Designing a nanobody against a DUF427 domain-containing protein

The target is a DUF427 domain-containing protein from Rhodospirillales: MTDESHRAEISMAGEPYVAKVAGVTVARSDRAMVLEEVYGEKSYPPVIYFPREDVAAESLQPTDHHSHCPIKGDASYFTVKADGEALENAAWTYPQPLPQAAAVKGYVAFYPDKVIVERA

The starting nanobody, numbered sequentially rather than by an antibody scheme, is: QVQLAESGGGLVQPGGSLRLSCSASGGWDLIARMGWYRQAPGKQRELVASIVEQPGIRTNYADSVKGRFTISRDNVEKRVYLEMNNLKPEDTAVYYCNALYLYTNYWGQGTQVTVSS

In silico complex, binder last:
Amino acid sequence: MTDESHRAEISMAGEPYVAKVAGVTVARSDRAMVLEEVYGEKSYPPVIYFPREDVAAESLQPTDHHSHCPIKGDASYFTVKADGEALENAAWTYPQPLPQAAAVKGYVAFYPDKVIVERA
Amino acid sequence: QVQLAESGGGLVQPGGSLRLSCSASGGWDLIARMGWYRQAPGKQRELVASIVEQPGIRTNYADSVKGRFTISRDNVEKRVYLEMNNLKPEDTAVYYCNALYLYTNYWGQGTQVTVSS
């Protein structure tokens, strides 16, 4: 049962985005999606999702960490590796998303505390 | 736009404590990451601590401050804090509040922290 006040909207970012670790590009895409989420009157920061094929495959190492969102589904996580850095559980994906997140199935998003995501 | 204002800096003896505060006006709910950076004379600006709340709470600290400094976020007062304990002379720097808002970094003007006997 979903709460109607908890919603996610996904749209094309409309411009290129990059993700960097210590100055090294780990993702670059002209096809990134933006997920915007609200719960009641609370809005959440928009999240950029990269198509999996636009993320450097060698930079993602799957982990055993998982989480659940009632409207997006179950997330799987990755350690992000670049330039001798290993950022544990710094990326996530929804392999089998619930309907409101269907447009980002298998896309990859990054935690902003250690991975710099910016317009290219 | 987000505007950031720091407070709480000052002069303290080694082993002392300070609490830095940063207020944010505009866009609080859309700030993806808050953080504290510092810059000592002749050195590059470095990350001290950061906090992200979505999709879950994560904090990061520079190795040099782990166990001594704590970052926290108050969503009611719309502030971020840096609790600094067991201060050392090498912690002397200008401390800057930082917010990542709509994929753009915003900075405060900085507050001076001086640790000297």

Every structure and outcome here is a computed view of the interface, not a laboratory measurement.

The first round makes Leu100Ser in the binder's CDR3, which leaves the predicted hold on the target about as it was. Leucine only grazes target Pro112, and serine finds no lasting partner, so there seems to be little to lose. The starting design remains the running best.

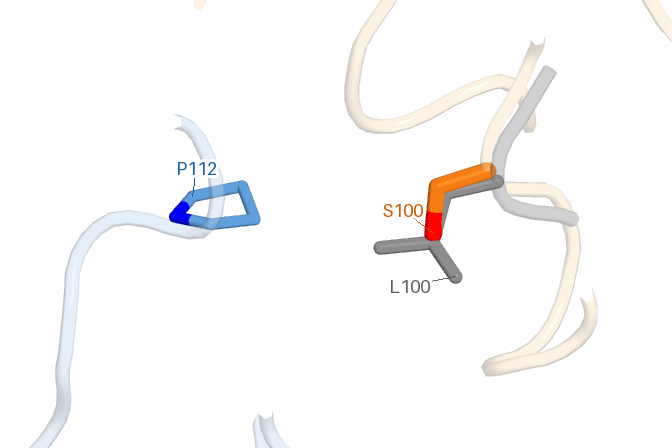
Leu100Ser beside target Pro112, with the old side chain in gray, the new one in orange and target residues in blue. These views use one predicted model apiece and draw its polar contacts as dashes; only those that persist from model to model count as bonds in the text.

Predicted binding by the Tyr103Arg variant, also in CDR3, trails that of the running best. Tyrosine rests against target Tyr17, Ile48 and Val117 and hydrogen bonds to the backbone of Pro46 and Ile48. With arginine the binder cannot be placed reliably, perhaps because a charged, flexible side chain suits this largely nonpolar patch poorly.

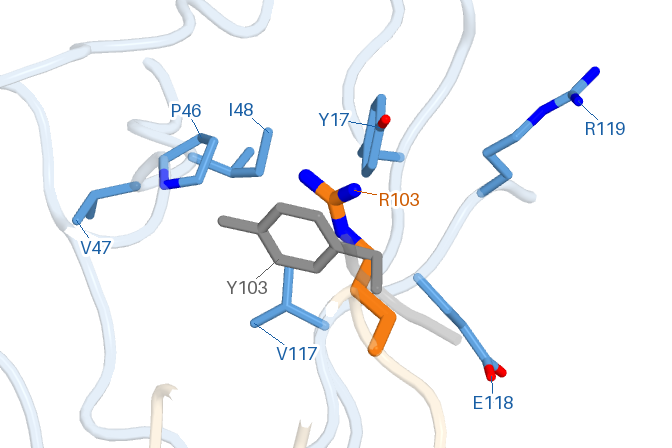
Tyr103Arg among target Tyr17, Pro46, Ile48 and Val117.

Against the running best, the CDR2 variant Gln54Leu loses on predicted affinity. Glutamine lies against target Tyr44, whereas the leucine variant has no well-defined binding mode. A tyrosine neighbor might seem to invite a hydrophobic residue, but the site may need reach or a polar tip.

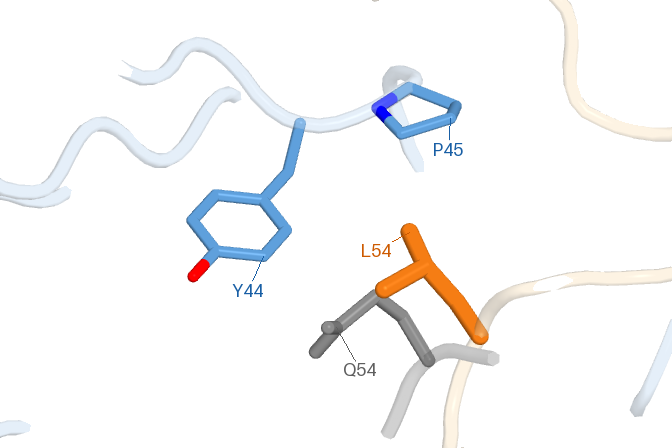
Gln54Leu near target Tyr44 and Pro45.

Ser50Phe, in CDR2, brings a decline in computed affinity from the running best. Serine just brushes target Asp113, and with phenylalanine the arrangement of the complex becomes uncertain. There is plausibly too little room for a ring beside that carboxylate.

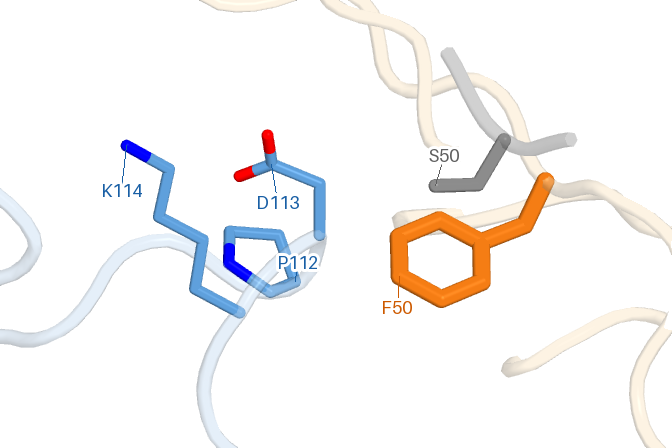
Ser50Phe near target Pro112, Asp113 and Lys114.

The predicted affinity conferred by Val52Tyr, further along CDR2, falls short of that of the running best. Valine nestles against target Tyr111, Pro112 and Asp113. The tyrosine variant yields no dependable structure of the complex, which suggests that this spot cannot take a much larger group.

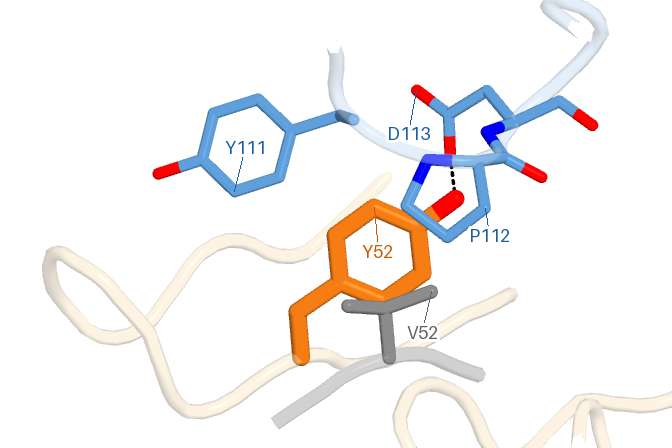
Val52Tyr against target Tyr111, Pro112 and Asp113.

Once Val52Asn is in the sequence, affinity is expected to be lower. Valine's packing on the same target stretch again gives way to an uncertain placement. Asparagine is close to valine in size but polar, so the two rounds together imply a need for a side chain both compact and nonpolar.

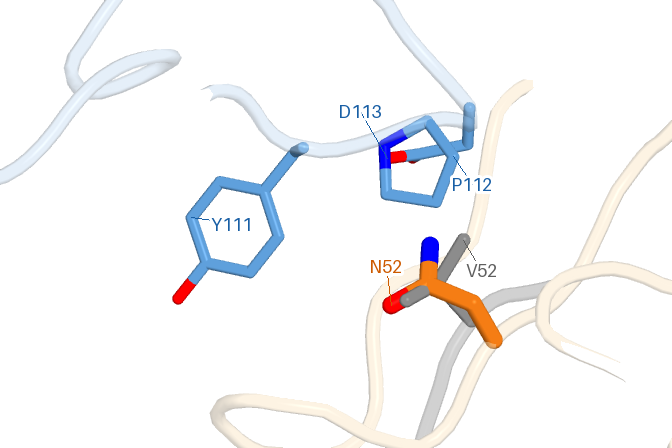
Val52Asn against target Tyr111, Pro112 and Asp113.

Back in CDR3, Tyr103Phe makes the modelled hold on the target far tighter, and the variant becomes the running best. Removing the hydroxyl gives up the hydrogen bonds to the target backbone, and the ring now packs against Tyr17, Pro46 and Ile48, leaving Val117. A buried hydroxyl must shed its water, and its hydrogen bonds do not always repay that cost. A plain ring may simply settle better here.

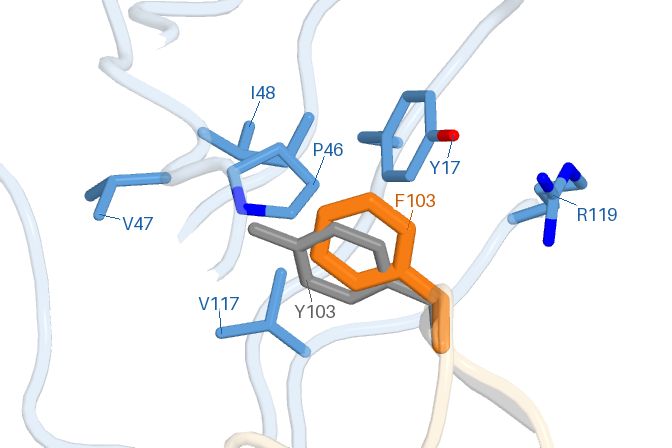
Tyr103Phe among target Tyr17, Pro46, Ile48 and Val117.

With Phe103 carried forward, the next round makes the neighboring substitution Leu102Ile, and predicted binding trails that of the running best. Both isomers touch target Pro46, so the contacts do not explain the difference.

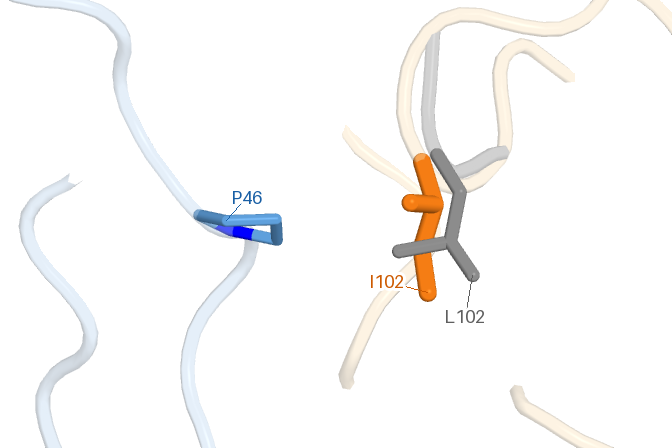
Leu102Ile beside target Pro46.

Against the running best, the CDR1 variant Ala32Leu loses heavily on predicted affinity. Alanine's methyl group sits on target Pro45, and with leucine no trustworthy docking emerges. The chains probably approach so closely here that a longer side chain holds them apart.

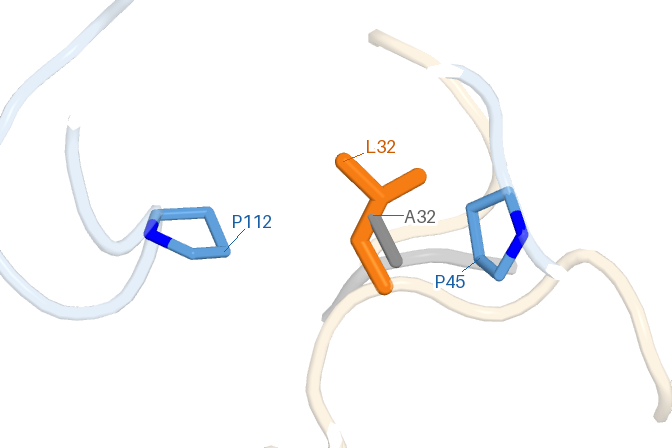
Ala32Leu near target Pro45 and Pro112.

Phe103Met brings a steep decline in computed affinity. Methionine keeps the contact with target Ile48 and reaches Val117, but gives up Tyr17 and Pro46. Hydrophobicity alone appears insufficient, since a flexible chain lacks the flat face that an aromatic ring offers to a proline.

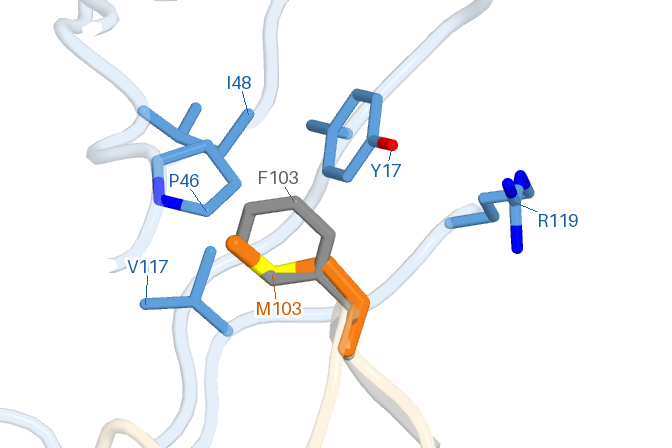
Phe103Met among target Tyr17, Pro46, Ile48 and Val117.

The predicted affinity conferred by Arg58Trp, in CDR2, lies far below that of the running best. Arginine hydrogen bonds to the backbone of target Glu88 and Asn89, leans on Tyr111 and forms a salt bridge with Asp113. Tryptophan leaves the binder's position unresolved, presumably because a rigid, neutral ring cannot reproduce that polar network.

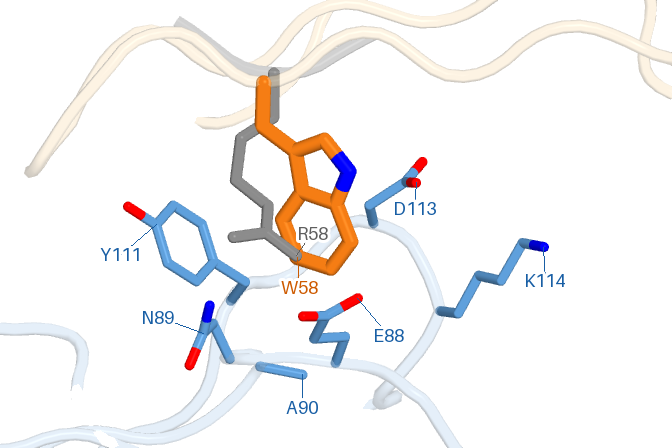
Arg58Trp near target Glu88, Asn89, Tyr111 and Asp113.

Once Phe103Gly is in the sequence, affinity is expected to be much lower. Glycine removes the side chain that covers target Tyr17, Pro46 and Ile48, and the complex loses definition. Lost packing is the likely cause, and a floppier CDR3 may add to it.

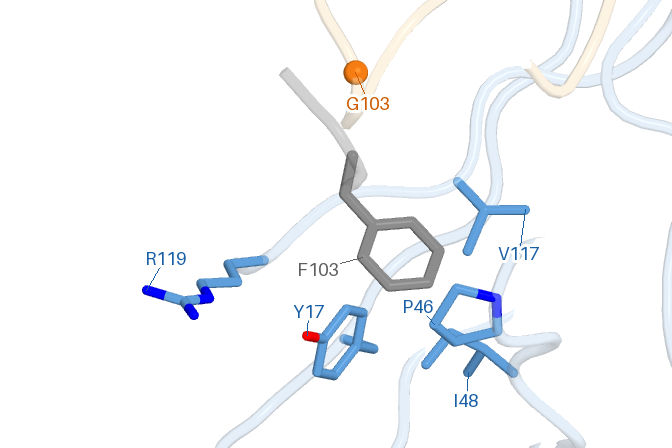
Phe103Gly among target Tyr17, Pro46, Ile48 and Val117.

Arg33Trp, in CDR1, leaves the predicted hold far looser than that of the running best. Arginine donates a hydrogen bond to the backbone of target Pro112 and lies against Asp113. The tryptophan variant finds no reliable seat, suggesting that a slender, positive donor fits this acidic spot better than a broad ring.

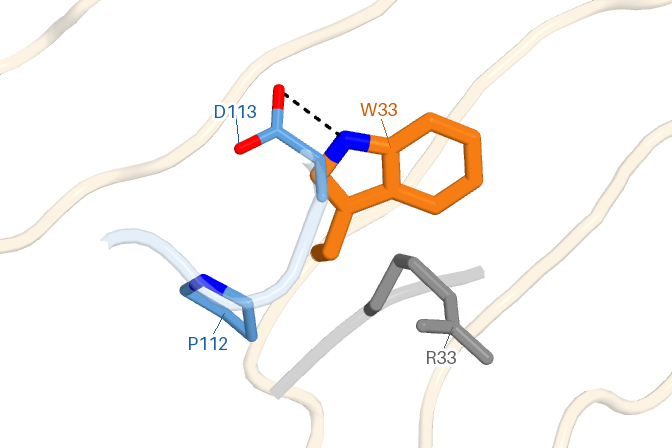
Arg33Trp beside target Pro112 and Asp113.

Modelled binding by the CDR3 variant Leu100Phe resembles that of the running best, and leucine stays. Phenylalanine turns a glancing touch on target Pro112 into real packing, without evident benefit. Since serine also makes little difference, the position appears tolerant.

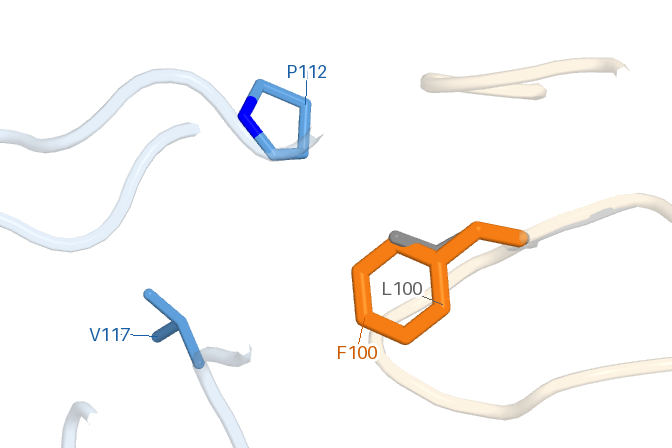
Leu100Phe near target Pro112 and Val117.

Against the running best, the CDR1 variant Asp29Phe loses by a wide margin on predicted affinity. Aspartate forms a salt bridge with target Lys42 and touches Ser43, while phenylalanine leaves the binding mode in doubt. A large hydrophobic group seems a poor partner for this polar loop.

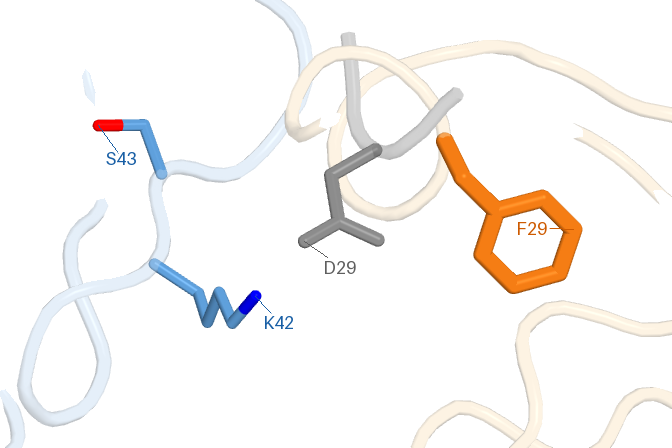
Asp29Phe beside target Lys42 and Ser43.

Gln54Pro brings a drop in computed affinity from the running best. The contact with target Tyr44 disappears, and proline only skims Tyr111. Elsewhere, binder Arg33 gains packing against target Pro112, but binder Gly56 loses its backbone hydrogen bond to target Tyr111. Proline's constrained backbone may be reshaping CDR2.

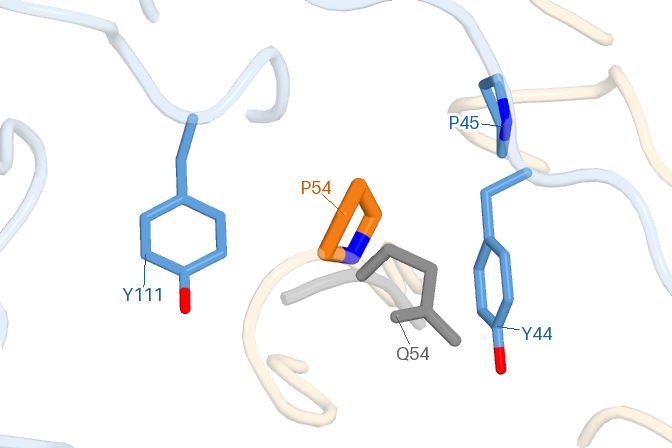
Gln54Pro near target Tyr44, Pro45 and Tyr111.

The predicted affinity conferred by Arg58Lys trails that of the running best. Lysine preserves the packing against target Tyr111 and the salt bridge with Asp113, and binder Arg33 gains packing against target Pro112. The hydrogen bonds to the backbone of target Glu88 and Asn89 vanish, however. Charge thus seems only part of arginine's contribution, with its branched array of hydrogen bond donors also mattering.

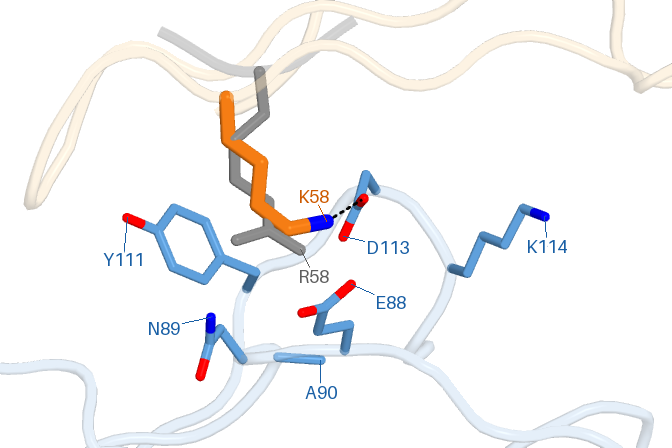
Arg58Lys near target Glu88, Asn89, Tyr111 and Asp113.

Once Gln54Arg is in the sequence, affinity is expected to be higher, and it joins Phe103 in the running best. Arginine keeps the contact with target Tyr44 and adds a salt bridge with Glu37, although it comes near the like charge of Lys72. Binder Pro55 and Arg58 gain contacts with target Tyr77 and Ala90 respectively, while binder Phe103 loses target Tyr17. The gains apparently outweigh the costs, consistent with a preference for a long, polar-tipped side chain that neither leucine nor proline supplies.

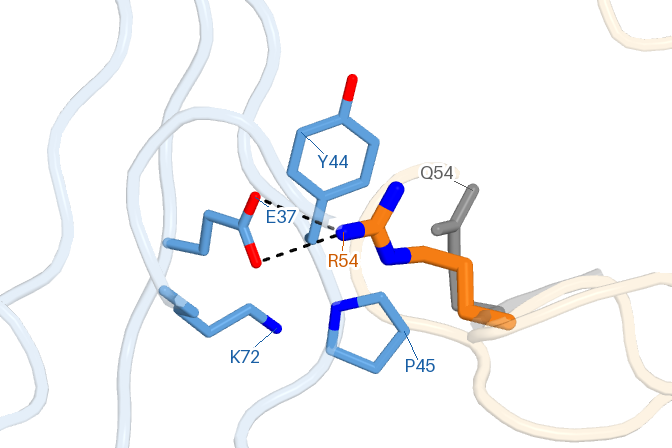
Gln54Arg among target Glu37, Tyr44, Pro45 and Lys72.

Gly56Glu, in the same loop, tightens the predicted hold relative to the running best and is kept. Glycine offers only a backbone hydrogen bond to target Tyr111. Glutamate retains it, adds a hydrogen bond to His65 and rests against Ser67, so the benefit probably comes from extending the interface while preserving the existing link.

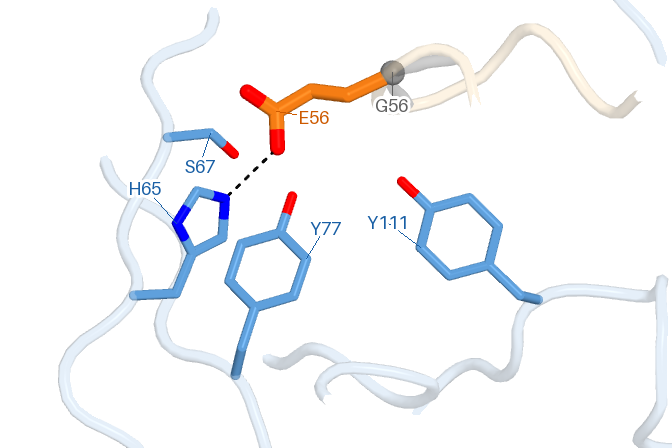
Gly56Glu among target His65, Ser67, Tyr77 and Tyr111.

The best design overall combines Gln54Arg, Gly56Glu and Tyr103Phe, has a confidently modelled interface, and is predicted to bind far better than the start: QVQLAESGGGLVQPGGSLRLSCSASGGWDLIARMGWYRQAPGKQRELVASIVERPEIRTNYADSVKGRFTISRDNVEKRVYLEMNNLKPEDTAVYYCNALYLFTNYWGQGTQVTVSS

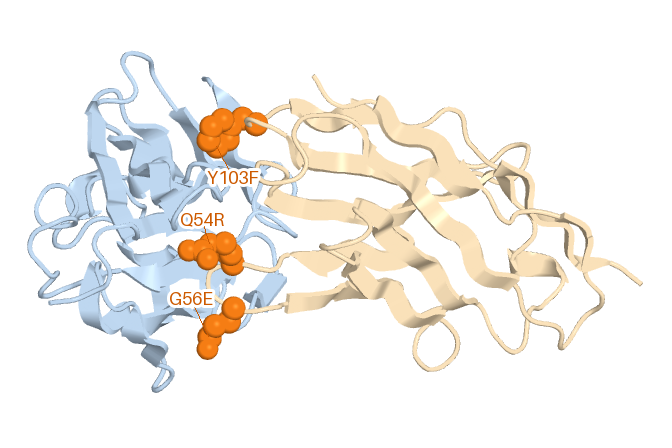
The whole final complex, with the target in pale blue, the binder in pale orange and the side chains of Arg54, Glu56 and Phe103 as orange spheres.

For this target, the predictions favor a plain aromatic ring at binder position 103, covering target Pro46 and Ile48, with leucine rather than isoleucine beside it at 102. A hydroxyl, a charge, a flexible chain or no side chain at 103 all fare worse. Around target Tyr111, Pro112 and Asp113, they favor a compact, nonpolar valine at binder position 52 and arginines at 33 and 58, which hydrogen bond to the target backbone. Even lysine falls short at 58.

CDR2 gains in predicted affinity from long polar side chains, with arginine at 54 reaching target Glu37 and glutamate at 56 reaching target His65. Binder position 100 tolerates both small and large residues, whereas 32 and 50 appear best kept small. Aspartate is favored over phenylalanine at 29, although its salt bridge is absent from the final interface. The substitutions to avoid are leucine or proline at 54, a polar or oversized residue at 52, and bulky hydrophobic groups in place of the binder's small or charged contact residues.